Mutants of an antibody Fv against a bacterial GIY-YIG domain-containing protein

The target is a GIY-YIG domain-containing protein from bacteria.

Target sequence: MLPGAVSGAWVVYMVCCRDGTLYTGATNHLERRLATHNRGRGAAYTRARLPVTLVWSEPAVDRSAALRREAALKRLSRAAKLRLVHQASNDPGSN

Starting Fv, numbered sequentially along each chain: VH: QITLKESGPTLVKPTQTLTLTCTVSGFSLTEYHVHWIRQPPGKALEWLGVIRMFGQKFYNAAFMSRLTITKDNSKNQVVLTMNNMDPVDTATYYCARNEVGESGLPYWGQGTLVTVSS VL: DIQMTQSPSSLSASVGDRVTITCKASQDVSKYLAWYQQKPGKAPKLLIYDASNRYTGVPDRFSGSGYGTDFTFTISSLQPEDIATYFCQQSSGYTDTFGQGTKLEIK

Modelled complex:
């Protein structure tokens, strides 16, 4: 189970979009946030690239920490993001 | 050079299970989605499904009860399994790769004709 | 599933003619519409992605337009080598759908 499945805990996460691009976000309600994305009510980036699937997450101690980490991850190259997801060995559900 | 190549049996009897392998080169299966598409002789393309770079799978509803797509990233192989084959499933089967950030499928295998008959 | 309906199913035209093929989606697919050319015995070749963008190496006589449910593919001046079947494909959601194809012949 990925970090952030429990409501209220802050996480930083990445989703894989329909077109293979990666989107980084932060939230304290990960399951709800993913559903919001896939209903087309999320960020403009993901609204244009549905559906999205969760591929990585990381807990944060509070909102400020989550936002700082989110900003840092957004600056990573695609190759660096892919390495991060791959190294975590997360499988966000069997497929 | 980016390549995809479908391999497997060319003749299958009704009720048997078809297994096709798409072997890829020039790219990593951890970075791109691979789709399966088929085309009955003289007919339209039918999208079967996709396995995404992180392993998520989505299938055409008409086939999902008997269709499975899997992959082995280290072997550069994507595998299509289709149960309970019928003569109407006779088609050329293709695998194809997406391009990141774009719609459409710019890279296709040459296709393999699978005939289902007694 | 989103249905894609192409029109016409076949057509015949002369070299130099402007050719137009349409696709209609049963639901809004935004710009996520591609056009392919397929010659006999060959895999489809991507011509247009995201409704209007020519893929690399595609001649500029091929163009696409549209958004939402109604899409148009145009060959501005038909050439002999353009004999093929043309397909549209939507990829706006969990699953993709191809149109039934348009067979194009030269008179």
């Amino acid at each position: 189970m990925l970090p952030g499945a429990v409501s209220g805990a802050w996480v930083v996460y990445m989703v894989c979009c329909r077109d293979g691009t990666l989107y980084t976000g932060a939230t304290n309600h990960l399951e709800r946030r993913l559903a919001t994305h896939n209903r087309g009510r999320g960020a403009a980036y993901t609204r244009a690239r549905l559906p999205v699937t969760l591929v990585w997450s990381e807990p944060a101690v509070d909102r400020s920490a989550a936002l700082r980490r989110e900003a840092a991850l957004k600056r990573l190259s695609r190759a660096a993001k892919l390495r991060l997801v791959h190294q975590a060995s997360n499988d966000p559900g069997s497929n | 050079q980016i390549t995809l190549k479908e391999s497997g049996p060319t003749l299958v009897k009704p009720t048997q299970t078809l297994t096709l392998t798409c072997t890829v080169s020039g790219f990593s299966l951890t970075e791109y989605h691979v789709h399966w598409i088929r085309q009955p002789p003289g007919k339209a393309l039918e999208w079967l499904g996709v396995i995404r770079m992180f392993g998520q799978k989505f299938y055409n509803a008409a086939f999902m009860s008997r269709l499975t797509i899997t992959k082995d990233n280290s072997k550069n192989q994507v595998v299509l399994t289709m149960n309970n084959m019928d003569p109407v499933d006779t088609a050329t089967y293709y695998c194809a790769r997406n391009e990141v950030g774009e719609s459409g499928l710019p890279y296709w295998g040459q296709g393999t004709l699978v005939t289902v008959s007694s | 599933d989103i249905q894609m309906t192409q029109s016409p199913s076949s057509l015949s035209a002369s070299v130099g003619d402007r050719v137009t093929i349409t696709c209609k989606a049963s639901q809004d697919v935004s710009k996520y519409l591609a056009w392919y050319q397929q010659k006999p015995g060959k895999a489809p070749k991507l011509l247009i992605y995201d409704a209007s963008n020519r893929y690399t190496g595609v001649p500029d006589r091929f163009s696409g337009s549209g958004y939402g449910t109604d899409f148009t593919f145009t060959i501005s001046s038909l050439q002999p080598e353009d004999i093929a079947t043309y397909f549209c494909q939507q990829s706006s959601g969990y699953t993709d759908t191809f149109g039934q194809g348009t067979k194009l012949e030269i008179k």

All structures and binding effects described here are computed, and none has been measured.

Mutant 1 combines heavy V100I with light S91Y and ranks far better than the starting design, so it becomes the template. In CDR-H3, the longer isoleucine keeps the contact with target R78 and lies against target G20 in place of T21. In CDR-L3, a backbone hydrogen bond to target R18 gives way to packing by the tyrosine, whose flat ring suits an arginine side chain. Heavy H33 also gains contacts with target C17 and G20, and heavy F58 with target T53. Closer packing probably helps, although the two mutations are not separated here.

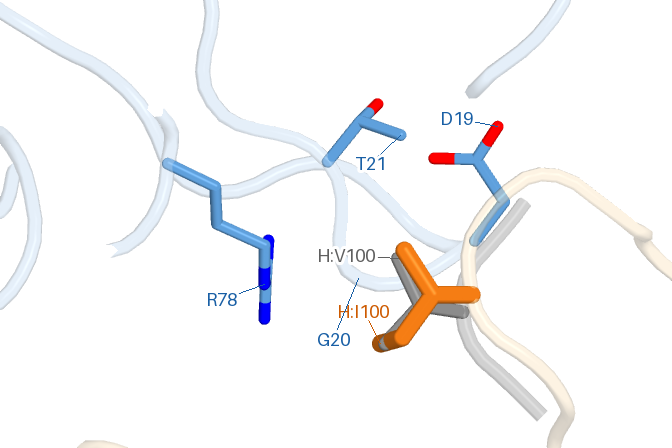
Heavy V100I beside target D19, G20, T21 and R78, with the old side chain in gray, the new one in orange and target residues in blue. The close-ups each come from a single predicted structure, whose polar contacts are dashed; only those that persist from model to model count as bonds in the text.

Mutant 2, heavy S28P with light Y91S, is a far poorer predicted binder than the template. Heavy position 28 has no lasting contact with the target as either residue. The serine regains its backbone hydrogen bond to target R18 but gives up the packing, and heavy H33 loses its contacts with target C17 and G20. This reversal suggests that light Y91 matters, though proline could also disturb CDR-H1.

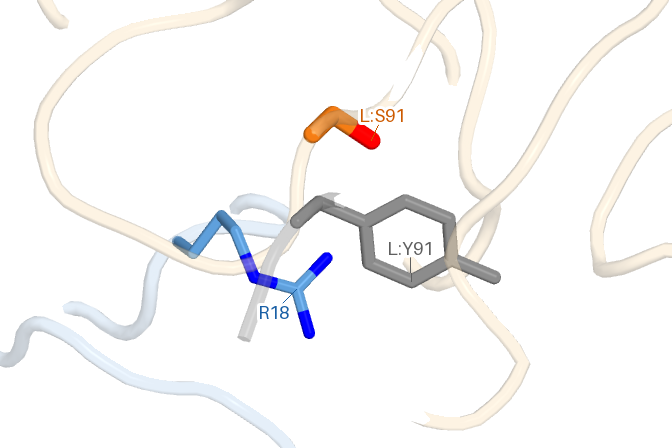
Light Y91S beside target R18.

Mutant 3 carries heavy R52D and light Y32M and is far inferior by the score. Heavy R52 hydrogen bonds to the backbone of target C16 and P51 and rests against target R18 and P51, whereas aspartate only grazes target T53. A short, acidic side chain cannot replace arginine as a long hydrogen bond donor. Light M32 preserves the contact with target A48, making the heavy mutation the likelier cause.

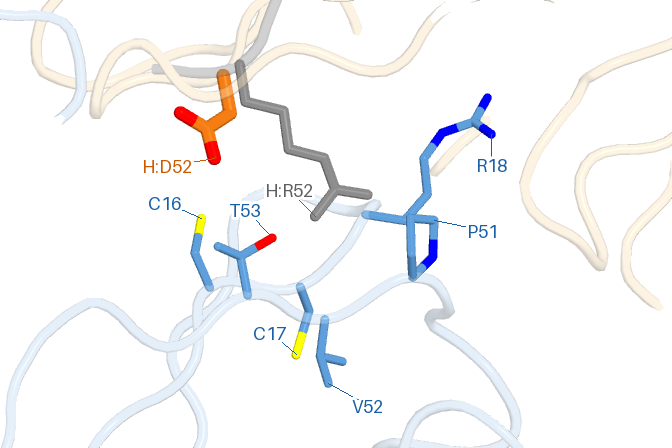
Heavy R52D with target C16 to R18 and P51 to T53.

Mutant 4 pairs heavy R52Q with heavy S103T and ranks worse. Glutamine can donate hydrogen bonds but appears too short to make those of the arginine, and it merely brushes target C16, C17 and T53. Heavy M53 and F58 also lose their packing against target G20 and T53, respectively. At heavy 103, serine and threonine are equally peripheral.

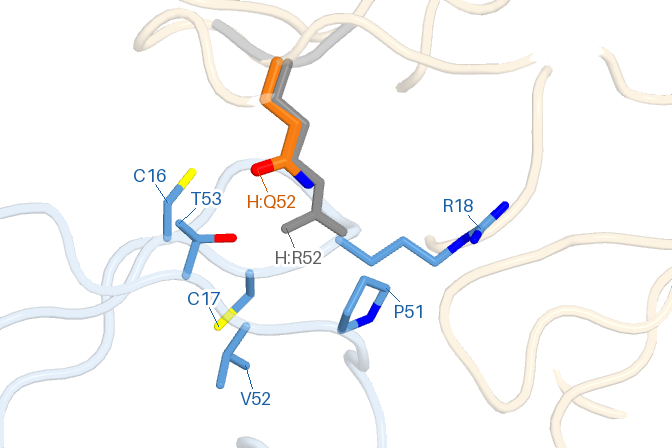
Heavy R52Q near target C16, C17, P51 and T53.

Mutant 5, heavy H33Y with heavy H35D, greatly underperforms in silico. In the template, heavy H33 hydrogen bonds to the backbone of target C17 and R18 and sits against R18 and G20, while heavy H35 scarcely reaches target R18. The mutant cannot be placed reliably on the target, so its contacts are unknown. Tyrosine may fit poorly in the histidine's place, or the new charge at heavy 35 may be unfavorable.

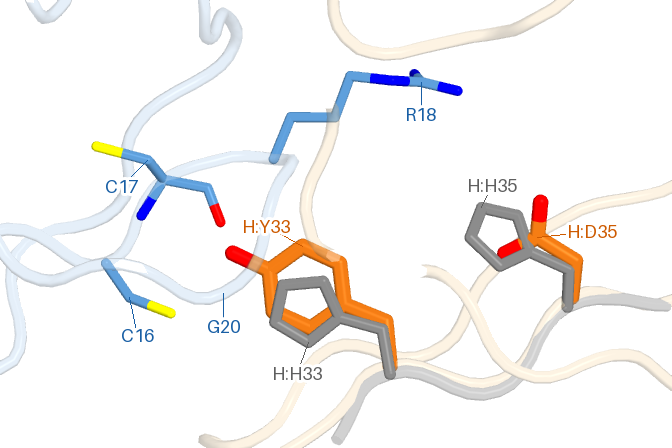
Heavy H33Y and H35D, laid onto the template's pose, with target C16, C17, R18 and G20.

Mutant 6 introduces heavy N98L and light T95S and is predicted to boost binding, so both enter the template. In CDR-H3, the asparagine's hydrogen bond to the backbone of target D19 is replaced by leucine packing against that residue, and heavy E31 regains contact with target L82. Light 95 makes no persistent contact before or after. The gain plausibly comes from leucine, which costs less to bury than a polar amide.

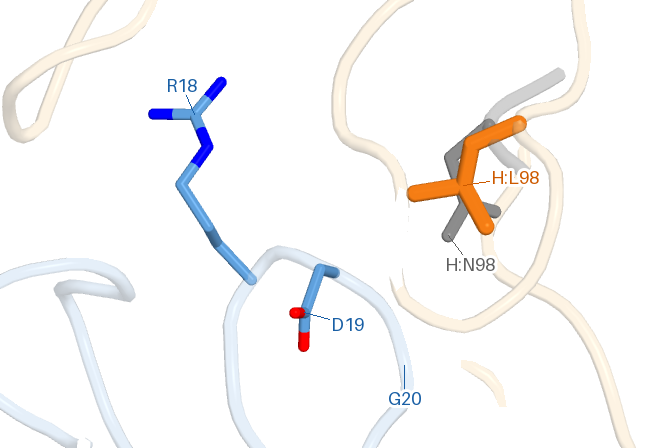
Heavy N98L beside target R18, D19 and G20.

Mutant 7, heavy F58L with heavy I100G, ranks far worse than the updated template. Leucine keeps the contact with target P51 but not T53. Glycine removes the side chain that met target G20 and R78, and neighboring heavy G101 loses its backbone hydrogen bond to target D19. Lost packing and a more flexible CDR-H3 may both contribute.

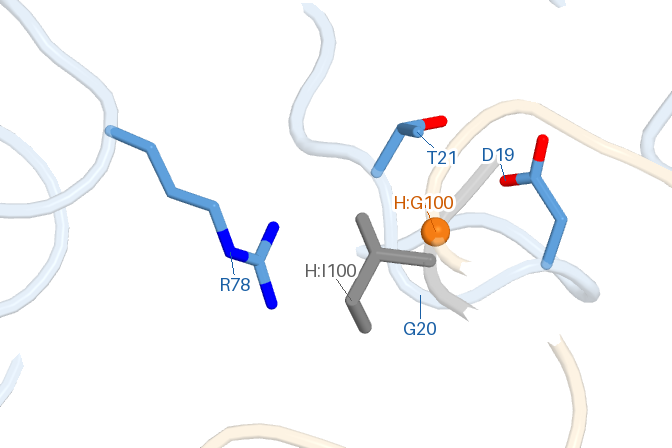
Heavy I100G with target D19, G20, T21 and R78.

Mutant 8 carries heavy E31D and heavy E102R and ranks about the same, leaving the template unchanged. Heavy E31 makes a backbone hydrogen bond to target R78 and leans on target L82, and aspartate only skims these residues. Heavy 102 stays at the fringe of target D19 despite the charge reversal. Neither glutamate seems essential, unless opposing effects cancel.

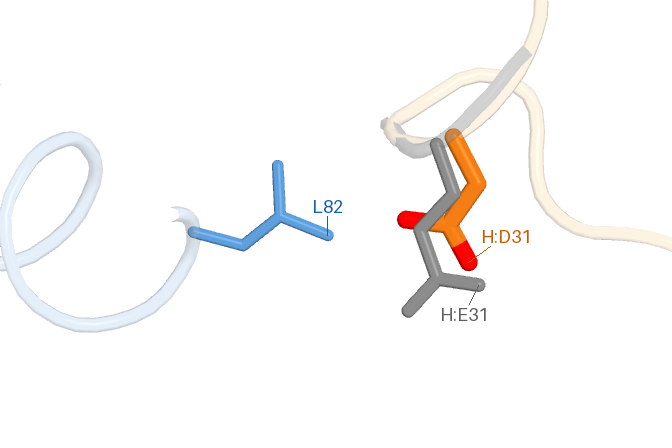
Heavy E31D beside target L82.

Mutant 9, heavy M53E with heavy G55Q, is predicted to diminish binding sharply. The methionine in CDR-H2 covers target C16 and G20, whereas glutamate forms a salt bridge with target R78. The ion pair may be a poor exchange for nonpolar packing. Heavy 55 loses only a faint contact with target G93, but replacing glycine could also strain the loop.

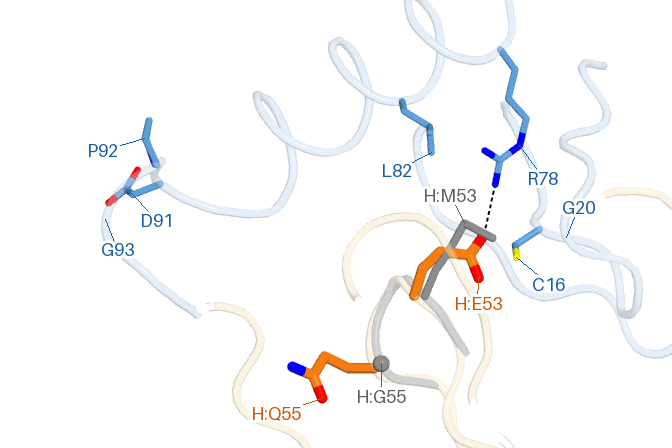
Heavy M53E and G55Q with target residues including C16, G20, R78 and G93.

Mutant 10 combines heavy F54Q with light Y91F and is inferior by the score. Heavy F54 occupies a hydrophobic patch formed by target C16, V55, L82 and V85. Glutamine keeps only V55 of these and hydrogen bonds to target T53. Light F91 makes a backbone hydrogen bond to target R18 instead of packing against it, and the salt bridge from light D96 to R18 disappears. Either mutation could account for the decline.

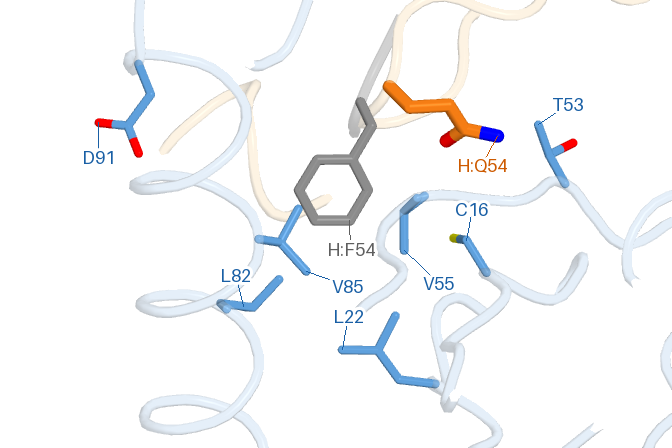
Heavy F54Q among target residues including C16, T53, V55, L82 and V85.

Mutant 11, heavy F58R with heavy S103G, is a much poorer predicted binder. Arginine still meets target P51 but loses the ring's contact with target T53, and light Y94 comes away from P51. Glycine gives up the serine's marginal contacts with target R18 and D19. Together with mutant 7, this suggests a preference for phenylalanine at heavy 58, although both mutants also add a glycine to CDR-H3.

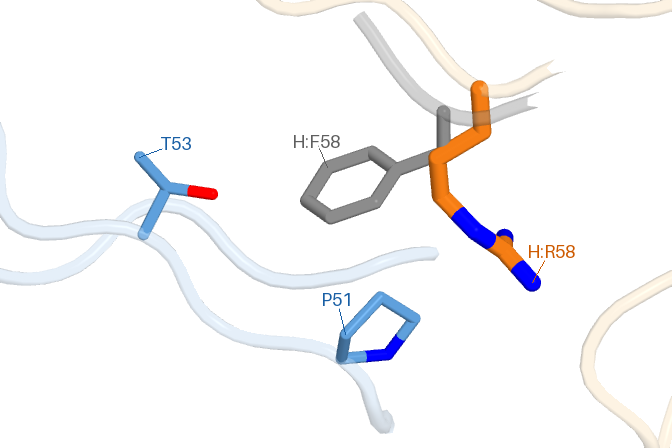
Heavy F58R beside target P51 and T53.

Mutant 12 carries heavy H33N and heavy F54R and ranks far worse. No dependable model of the complex emerges. The mutations remove the histidine that engages target C17, R18 and G20 and put a charge where phenylalanine meets the hydrophobic patch. Both are plausible liabilities, and their effects cannot be separated.

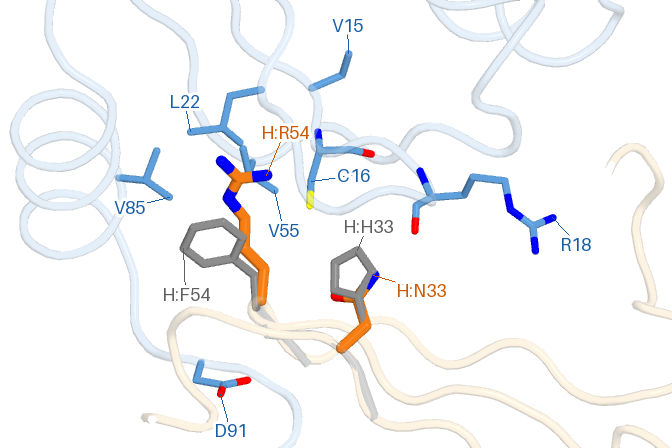
Heavy F54R and H33N, laid onto the template's pose, with target residues including C16, R18, V55 and V85.

Mutant 13, heavy R52Q with heavy E102R, underperforms the template in silico. Glutamine hydrogen bonds to target T53, but the arginine's bonds to the backbone of target C16 and P51 are gone, and heavy F58 no longer rests on T53. Heavy 102 remains marginal. Because E102R was part of a neutral mutant and both R52Q mutants rank lower, the loss of arginine is the probable cause.

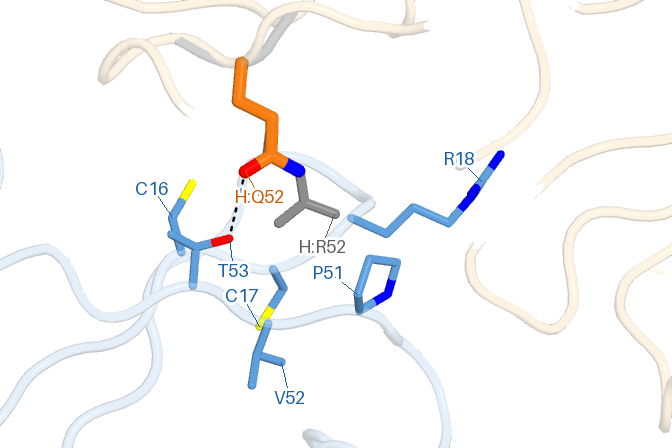
Heavy R52Q with target C16 to R18 and P51 to T53.

Mutant 14 pairs heavy M53W with light Y91H and is far inferior by the score. Tryptophan spreads across target C16, L22, V55, L82, V85 and H86, while histidine trades the packing against target R18 for a backbone hydrogen bond. Heavy H33 and R52 lose their hydrogen bonds to target C17 and P51, respectively. The broader hydrophobic contact apparently fails to offset these losses, which could stem from either mutation.

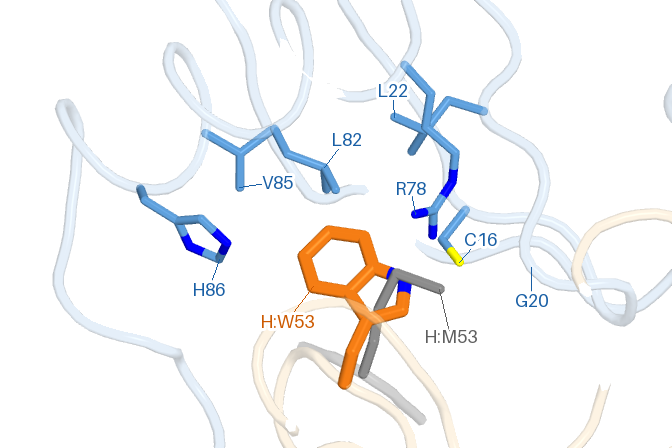
Heavy M53W among target residues including C16, G20, L22, L82, V85 and H86.

Mutant 15, heavy E31W with light Y91D, is predicted to diminish binding. Tryptophan retains the contacts with target R78 and L82 and adds target A79. Aspartate makes a backbone hydrogen bond to target R18 without the tyrosine's packing, which makes the light mutation the more likely source of the loss.

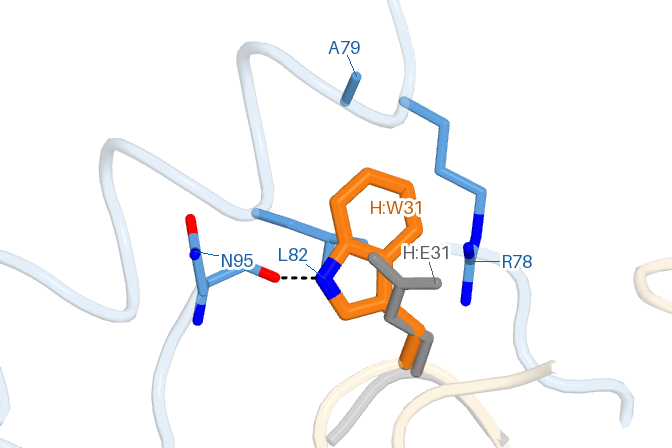
Heavy E31W beside target R78, A79, L82 and N95.

Mutant 16 combines heavy Q56N with light Y91D and ranks worse. Asparagine stays against target T53 and adds a hydrogen bond to it, while heavy F58 loses that contact. Light D91 now forms a salt bridge with target R18 as well as the backbone bond, but light D96 loses its own bridge to R18. One ion pair thus seems merely to replace another, at the cost of the tyrosine's packing.

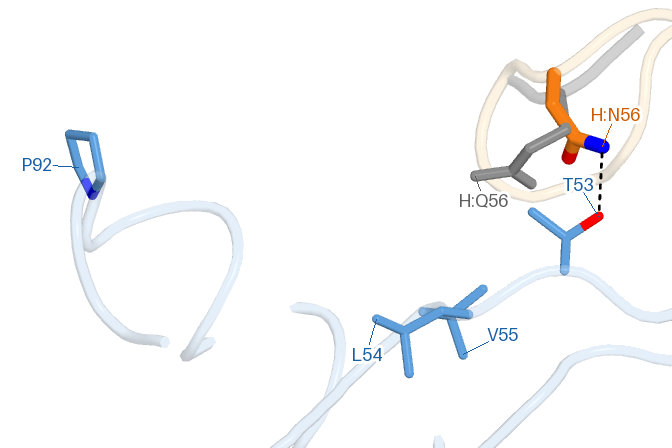
Heavy Q56N with target T53, L54, V55 and P92.

Mutant 17, light Y32V with light Y94K, outperforms the template in silico, and both mutations are kept. The smaller valine in CDR-L1 maintains the contact with target A48, while lysine in CDR-L3 only brushes target P51, where tyrosine had packed. These contacts do not explain the improvement.

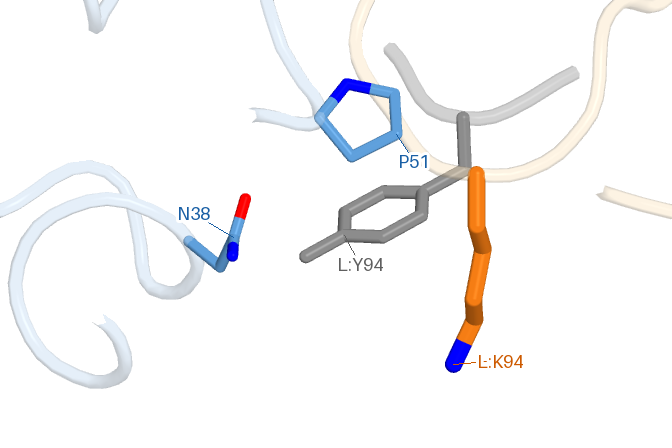
Light Y94K near target N38 and P51.

The best design overall is mutant 17, which ranks far better than the start and has a confidently predicted interface. It carries heavy N98L and V100I together with light Y32V, S91Y, Y94K and T95S.

Final sequence: VH: QITLKESGPTLVKPTQTLTLTCTVSGFSLTEYHVHWIRQPPGKALEWLGVIRMFGQKFYNAAFMSRLTITKDNSKNQVVLTMNNMDPVDTATYYCARLEIGESGLPYWGQGTLVTVSS VL: DIQMTQSPSSLSASVGDRVTITCKASQDVSKVLAWYQQKPGKAPKLLIYDASNRYTGVPDRFSGSGYGTDFTFTISSLQPEDIATYFCQQYSGKSDTFGQGTKLEIK

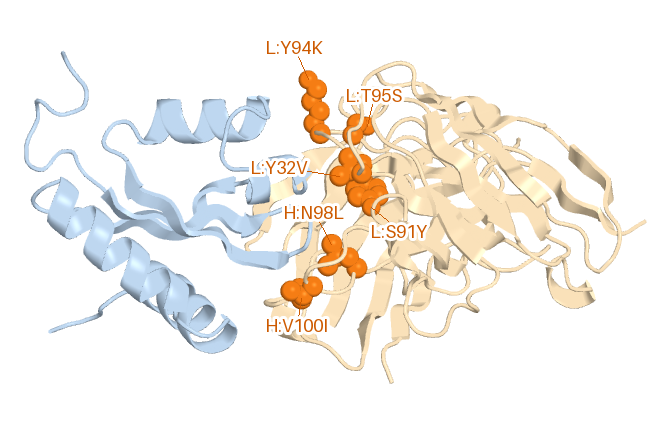
The whole final complex, with the target in pale blue, the binder in pale orange and side chains that differ from the start as orange spheres.

The predictions favor a binder that encloses the target segment from C16 to G20. Target R18 is best met by tyrosine at light 91 and a salt bridge from light D96. Heavy H33 and the long donor R52 hydrogen bond to the target backbone, while aliphatic side chains at heavy 98 and 100 pack around target D19, G20 and R78, beside the backbone bond from heavy G101 to D19. In CDR-H2, the preferred residues are methionine at 53, phenylalanine at 54 on the hydrophobic patch around target V55, L82 and V85, and phenylalanine at 58 over target P51 and T53. Heavy 31 and 102 appear tolerant, and light 32 and 94 need not be aromatic. With the caution that every mutant changes two positions, the predictions disfavor shortening heavy R52, replacing heavy H33 or light Y91, placing polar or charged residues at heavy 53, 54 or 58, and adding glycine to CDR-H3.